Side-chain swaps in a minibinder against a DUF1553 domain-containing protein

How do you grip a helical surface where small alanines sit among aromatic, polar and charged side chains? A binder has to cover the greasy patches without stranding polar groups away from water. That is the problem posed by this site on a DUF1553 domain-containing protein from Planctomycetota. All structures and binding effects here come from computer prediction, and none from a bench experiment.

Target sequence: MLLPGLSPNSSRVIQLPRPTGEPITLTMQPLSLGFHRRLRSRGFVAPQAPRKVARDSAGKPLRDESGLAIMTSDLGDTDYLNEVDLYHQRVAVFAIVESLQSDPHIRFTTSAPCTKELSAWIRYADALFDEMEAAGLTAGDLALLSNWTCRLSNLIESDLQKATTNFSSVAPAAPT

Starting binder, 63 residues: MSEEERRKEEIYYELLKVFFKLFDLFSELQMAMENGDSPEKIEEIRRKMREAHREIRELMAKL

Computed backbone of the complex, before any changes:
């Protein structure tokens, strides 16, 4: 496919600010079209909320005309909410690592599994997160990287894109 | 770590989660449209996306 202005892996140099010292310079790339499909093919999908008996304000089970308990999704379940948080963290880790593939200096010691087993990919994502934290990446660094990953992948609406541009420059830029 | 630095760190962590929730919702929307899912399901995904955008704005306002 040839289109003027389109090139493979349109990389961009970005900076991670440091409170003391020079900014860290990174090269990032947009996510590939197949990123989410690959996650889904490994069974890496959003958790489903557990079911519970629907109840009135007095705690009595609601029943249909046949006397059967009415079921509803328990969206407030603590274990479910923790699983949703972990799912999003793992997706973010995979996306950030893929977007950093074009940087010539970054080395991850955690190795991708050679199996399609979901549990192996979950352990890989969690080990990558631990590696990033141990290397000194902060929550602010990961938020900035996720913002750039989404921006480079054209996943942010224009009005929100202006708001996230200010987020991307919250720390002083390196002087020239 | 100061109290202000801890507060900002928590906000940044929540932003990380919301940015990638939004990215996942875009993928979910694309899949629903390709599968010909009902307009009700598509609108629910769009509602979640609007919610995620609002969360980002609110979190950024706290910085």
């Amino acid at each position: 496919m040839l289109l003027p202005g389109l090139s493979p892996n349109s990389s961009r140099v970005i900076q991670l600010p440091r409170p003391t010292g020079e900014p860290i310079t990174l090269t990032m790339q947009p996510l590939s079209l197949g990123f989410h499909r690959r996650l889904r093919s490994r069974g890496f999908v959003a958790p489903q909320a557990p079911r519970k008996v629907a109840r009135d304000s007095a705690g009595k089970p609601l029943r249909d005309e046949s006397g059967l308990a009415i079921m509803t999704s328990d969206l407030g379940d603590t274990d479910y909410l923790n699983e949703v948080d972990l799912y999003h963290q793992r997706v973010a880790v995979f996306a950030i690592v893929e977007s950093l593939q074009s940087d010539p200096h970054i080395r991850f010691t955690t190795s991708a599994p050679c199996t399609k087993e979901l549990s192996a990919w979950i352990r890989y994502a969690d080990a990558l997160f631990d590696e990033m934290e141990a290397a000194g990446l902060t929550a602010g660094d990961l938020a900035l990287l996720s913002n750039w990953t989404c921006r480079l992948s054209n996943l942010i609406e224009s009005d929100l894109q202006k708001a996230t541009t200010n987020f991307s420059s919250v720390a002083p830029a390196a002087p020239t | 770590m100061s109290e202000e630095e801890r507060r900002k760190e928590e906000i940044y962590y929540e932003l990380l989660k919301v940015f990638f929730k939004l990215f996942d919702l875009f993928s979910e929307l694309q899949m629903a449209m390709e599968n010909g899912d009902s307009p009700e399901k598509i609108e629910e995904i769009r509602r979640k996306m609007r919610e995620a955008h609002r969360e980002i704005r609110e979190l950024m306002a706290k910085l």

The binder's first helix supplies most of the interface, with some help from the second. Each mutant is built on, and compared with, the parent sequence, meaning the best design so far.

1. The H53R mutant is predicted to keep its affinity. In the binder's second helix, His53 rests against target Leu160, whereas the longer arginine lies against Ile156 and hydrogen bonds to the backbone of Leu155. That looks like an even trade, and His53 stays.

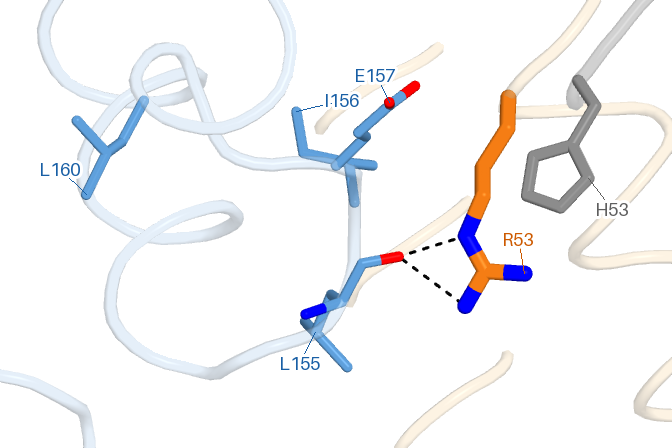
H53R near target Leu155, Ile156 and Leu160, with the old side chain gray, the new one orange and target residues blue. Each close-up shows one of several predicted models, with close polar atoms joined by dashes; only those that persist from model to model count as bonds in the text.

2. F23L, placed in the parent sequence, leaves modelled binding about where it was. Leucine keeps the first-helix phenylalanine's contacts with target Leu31 and Leu155 and the backbone hydrogen bond with His36, but no longer reaches Cys150. A smaller hydrophobe seems adequate here, though it offers no reason to replace Phe23.

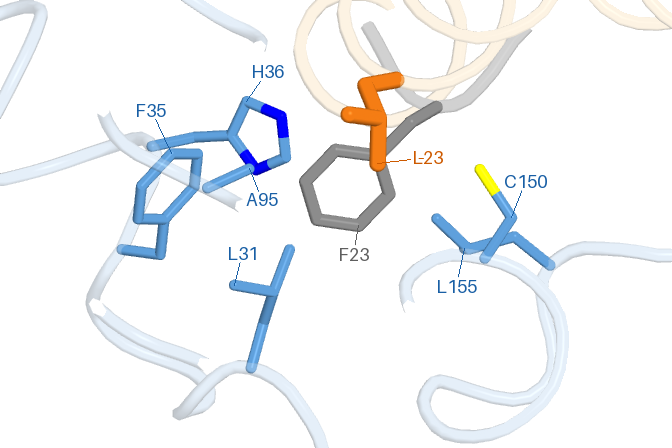
F23L with target Leu31, His36, Cys150 and Leu155.

3. Predicted binding strength for M60V seems level with the parent sequence. Met60, in the second helix, covers target Ala163, Thr164 and Phe167, which the shorter valine only grazes. Binder Phe19 picks up Ile156 and Phe167, perhaps making up the difference. Met60 is retained.

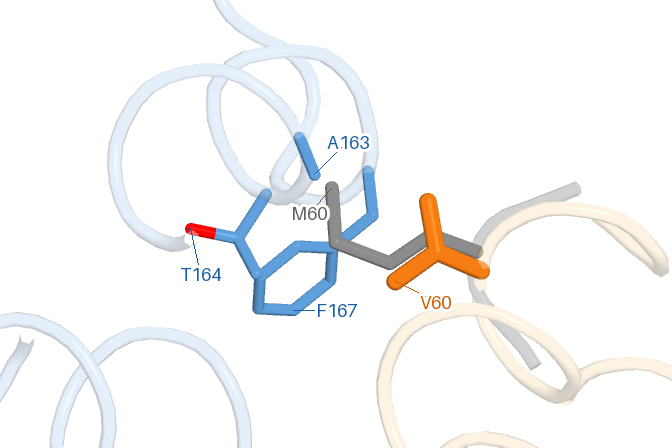
M60V beside target Ala163, Thr164 and Phe167.

4. With M31L, computed binding comes out about equal to the parent sequence. Both side chains lie against target Arg40 from late in the first helix, and arginine's hydrocarbon stem presumably suits either one. The swap is not taken up.

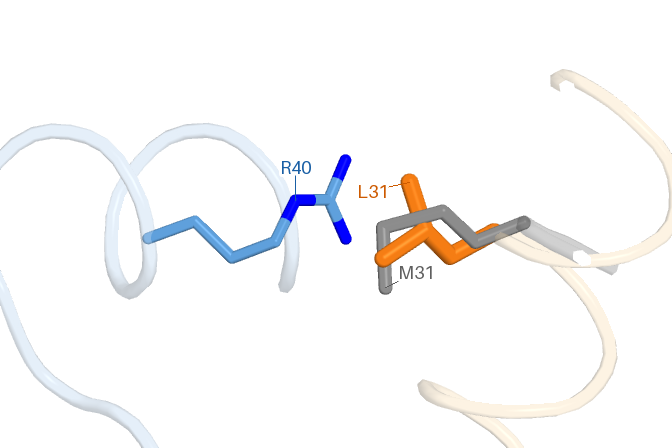
M31L next to target Arg40.

5. The F26M mutant holds its affinity in the prediction. Methionine takes over the first-helix ring's contact with Leu155 in a target loop, so this contact apparently needs no aromatic group. The parent sequence keeps Phe26.

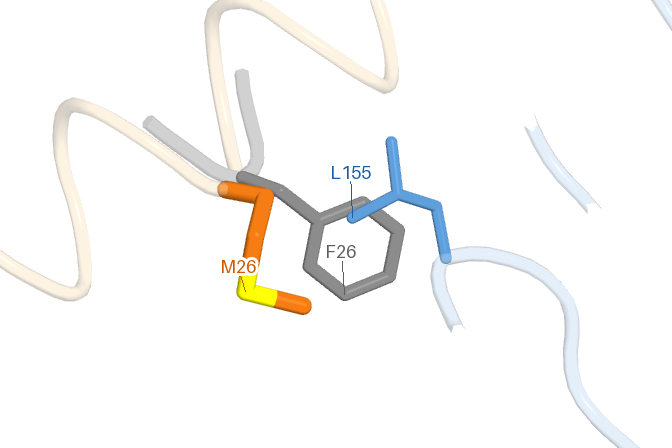
F26M and target Leu155.

6. L22I leaves predicted binding essentially unmoved. Leu22, in the first helix, just brushes target Leu155, which might explain the tolerance. The isoleucine mutant cannot be placed reliably, however, so its contacts are unknown. Leu22 stays.

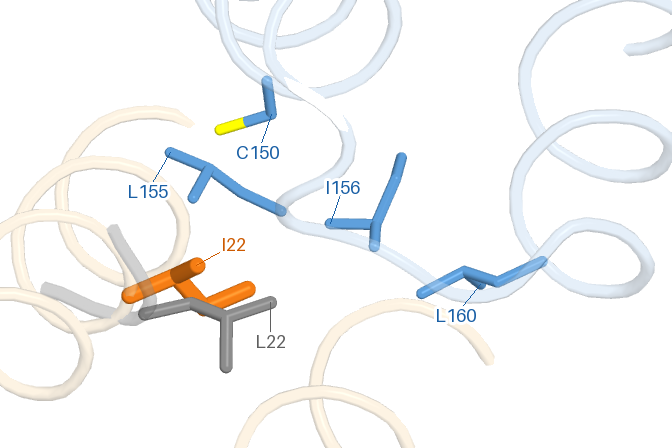
L22I near target Cys150, Leu155, Ile156 and Leu160.

7. Binding for F19H is predicted to be weaker than for the parent sequence. Phe19 sits midway along the first helix, against target Ser146 and Asn147. Those neighbors are polar, but a polar ring does not help, perhaps because histidine costs more to strip of water. The mutant's pose is too uncertain to check that idea, and it is dropped.

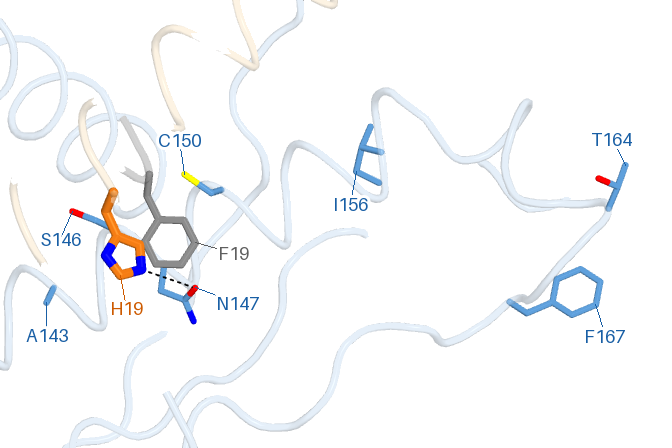
F19H with target Ala143, Ser146, Asn147 and Cys150.

8. With L16K and F19E together, modelled binding comes out weaker. Binder Leu16 normally nestles among target Ala92, Leu142 and Ala143, a helical turn from Phe19 and its contacts with Ser146 and Asn147. Burying charges there is probably costly, but no dependable pose emerges and the swaps cannot be judged separately. Neither is kept.

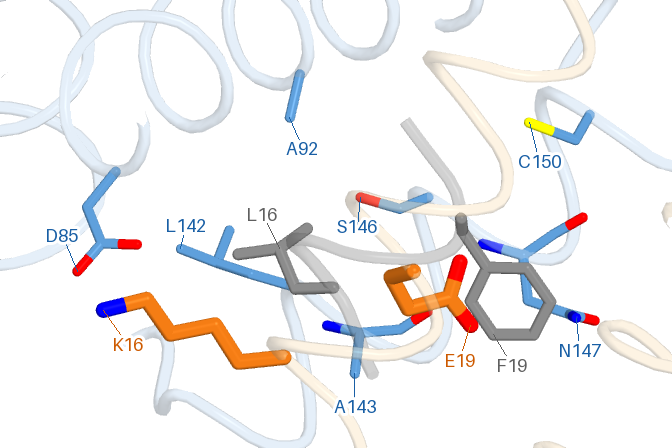
L16K and F19E near target Ala92, Leu142, Ala143, Ser146 and Asn147.

9. The D24G mutant gains a great deal of predicted affinity. Asp24, in the first helix, leans on target Tyr87 and hydrogen bonds to it, while glycine only skims Tyr87, His88 and Val91. Elsewhere, binder Phe20 gains His88 and Phe129, and Ser27 turns its contact with His36 into a hydrogen bond. Glycine usually costs helix stability, but removing the carboxylate may let this helix seat better, which would be worth more than the lost bond. This becomes the parent sequence.

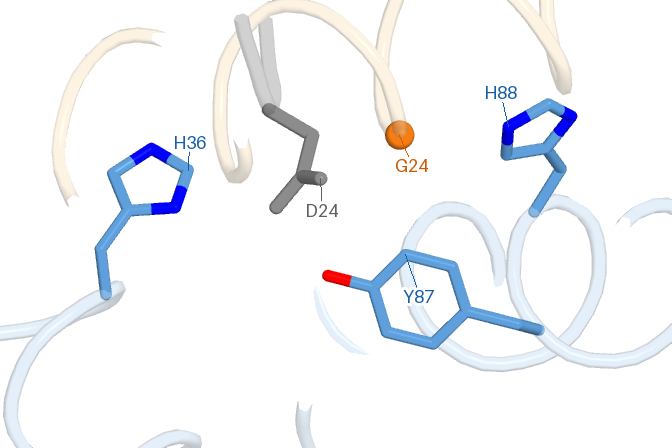
D24G with target His36, Tyr87 and His88.

10. L22K and E34Q, placed in the parent sequence, shift computed binding very unfavorably. Leu22 had light contact with target Cys150 and Leu160, but the binder now moves and Lys22 forms a salt bridge with Asp85. Near the end of the first helix, neutral Gln34 gives up the glutamate's salt bridge to target Arg40 and finds no lasting partner. Binder Tyr13, Phe26 and Met31 also lose Ala139, His36 and Val45, respectively. The new ion pair seems poor compensation, although either swap could be responsible. Both are discarded.

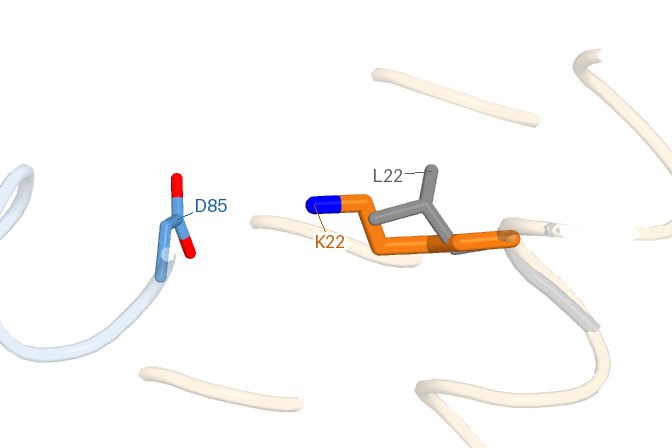
L22K and target Asp85, with the old binder overlaid on the new pose.

11. Predicted binding strength for Y12R is higher than for the parent sequence. Tyr12, early in the first helix, lies over target Ala139 and Gly140. Arginine keeps only Gly140, while binder Leu16 gains Ala143. No salt bridge appears, so the contacts explain little, though a flexible side chain may leave Leu16 more room to settle. Arg12 is carried forward.

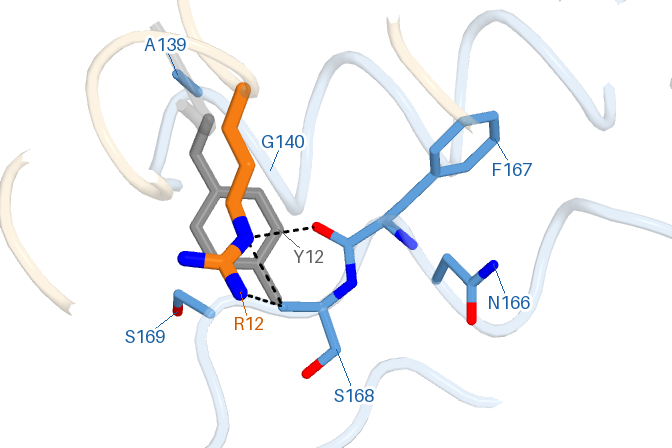
Y12R near target Ala139, Gly140 and Phe167.

12. With M31N and L63Q, modelled binding comes out about the same. Asn31 keeps the methionine's contact with target Arg40 but loses Val45. At the binder's C-terminus, Gln63 meets target Phe167, where Leu63 had no consistent partner. These positions may tolerate polar residues, or the effects may cancel. The parent sequence stands.

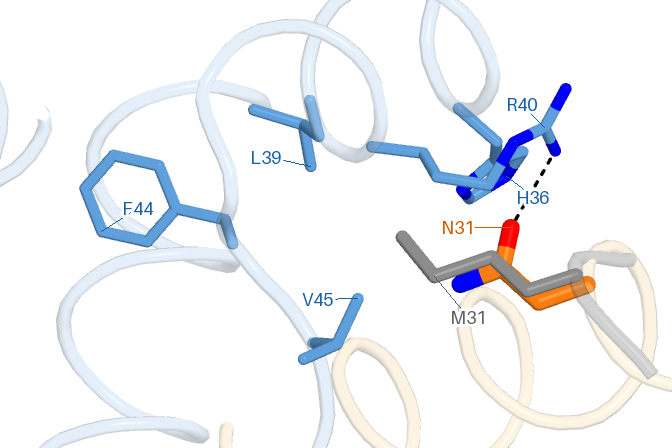
M31N with target Arg40 and Val45.

13. The K21I, E34S mutant loses much of its predicted affinity. Ile21, in the middle of the first helix, touches target His88 just as the lysine does. Ser34 replaces the glutamate's salt bridges to target Arg37 and Arg40 with a hydrogen bond to Arg40, and binder His53 loses Leu160. Lost charge pairing is a plausible cause, as in mutant 10, but Glu34 changes alongside another residue both times. Neither swap is adopted.

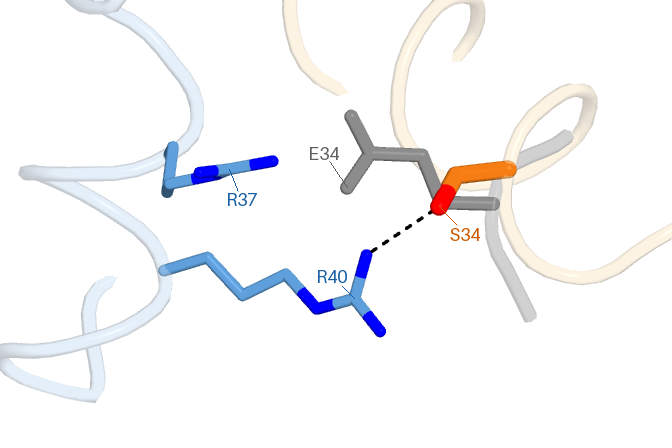
E34S facing target Arg37 and Arg40.

14. L15T and F19Q together move predicted binding sharply in the unfavorable direction. Leu15, in the first helix, spans target Ala143 and Phe167, whereas threonine scarcely reaches Ala143. Gln19 keeps the phenylalanine's neighbors, Ala143, Ser146 and Asn147, and binder Met31 loses Val45. The pair probably buries less nonpolar surface, which fits the earlier polar swaps at position 19, but the blame cannot be divided. Leu15 and Phe19 remain.

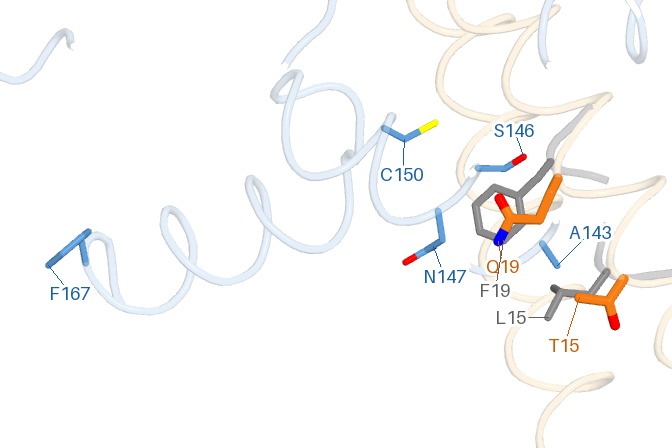
L15T and F19Q with target Ala143, Ser146, Asn147 and Phe167.

15. Computed binding strength for K21E is lower than for the parent sequence. Glutamate still touches target His88, and binder Ser27 and Leu63 even gain contact with His36 and Phe167. The contacts do not account for the loss, though the charge reversal may be unwelcome near target Asp85. Lys21 stays.

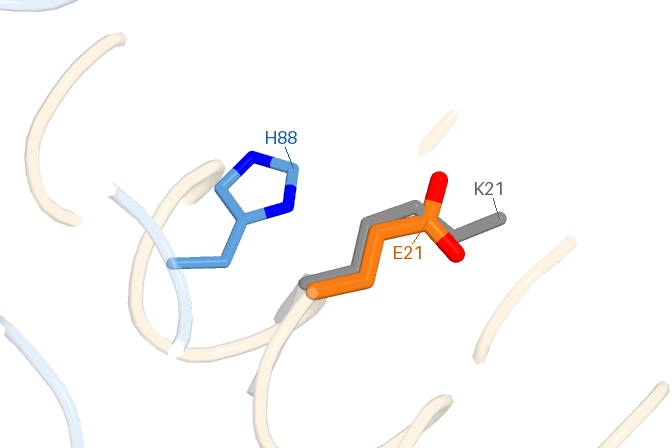
K21E beside target His88.

16. With S27H, predicted binding comes out stronger. Ser27, a turn beyond Gly24, offers only a hydrogen bond to target His36. Histidine keeps that bond, adds one to the backbone of Phe44, and fits against His36, Leu39, Tyr87 and Val91. Binder Phe19 gains Cys150, and Met31 trades Val45 for His36. The imidazole seems to fill space that serine leaves empty while finding partners for its polar atoms. His27 joins the parent sequence.

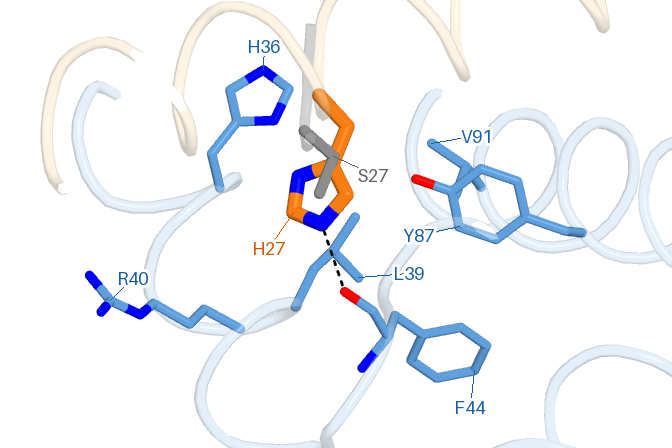
S27H among target His36, Leu39, Phe44, Tyr87 and Val91.

17. The F26W, E28D mutant gains affinity in the model. Trp26 keeps the phenylalanine's contacts with target His36 and Leu155 and extends to Leu31. On the other side of His27, Glu28 lies against target Ala46 and Tyr87, while the shorter Asp28 hydrogen bonds to Tyr87. Broader hydrophobic cover and a better placed carboxylate could each contribute, and neither is tested alone. Both are kept.

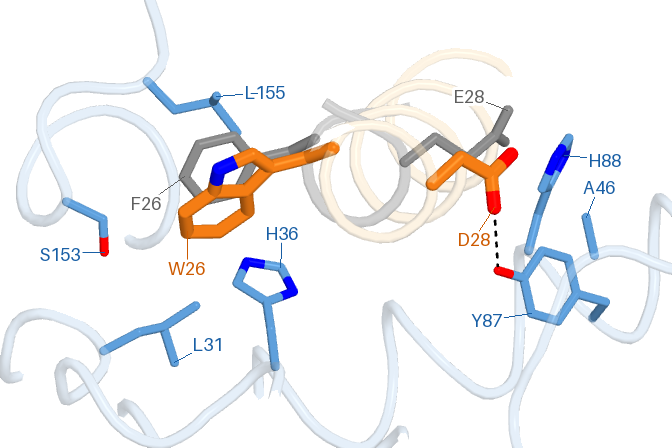
F26W and E28D with target Leu31, His36, Ala46, Tyr87 and Leu155.

The best design overall carries Y12R, D24G, F26W, S27H and E28D. It is predicted to bind far better than the starting binder, with a confidently modelled interface.

Final sequence: MSEEERRKEEIRYELLKVFFKLFGLWHDLQMAMENGDSPEKIEEIRRKMREAHREIRELMAKL

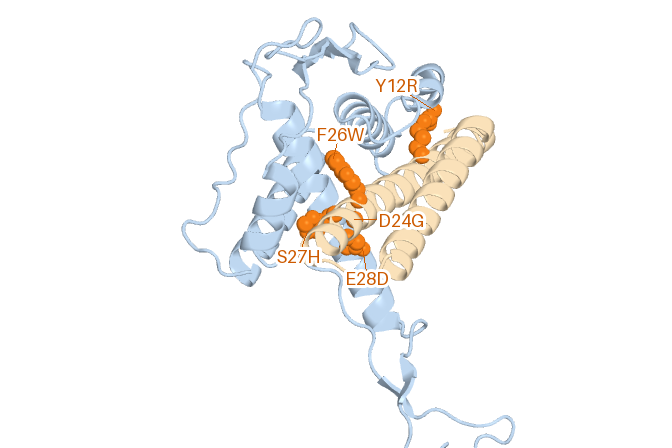
The final complex, with the target pale blue, the binder pale orange and side chains that differ from the start as orange spheres.

So what does this target want? The predictions favor a hydrophobic stripe along the binder's first helix. Leu15 and Leu16 cover the area around target Ala143, Phe19 runs from there to Cys150 and Phe167, Phe20 meets His88, Ala92 and Phe129, and Phe23 sits by Ala95 and Cys150. From the second helix, Ile56 and Met60 add cover over target Leu160, Ala163 and Phe167.

Around that stripe, the predictions prefer glycine to aspartate at binder position 24, a ring that can hydrogen bond at 27, and arginine over tyrosine at 12. They also favor Trp26 and Asp28 as a pair, reaching target Leu31 and Tyr87. Positions 31, 53 and 63 look more forgiving.

The modelled results argue against polar replacements for binder Phe19 and against a negative charge at 21. With less certainty, since those swaps come in pairs, they also discourage polar or charged residues at 15, 16 and 22, and giving up the acidic side chain at 34 that pairs with target Arg40.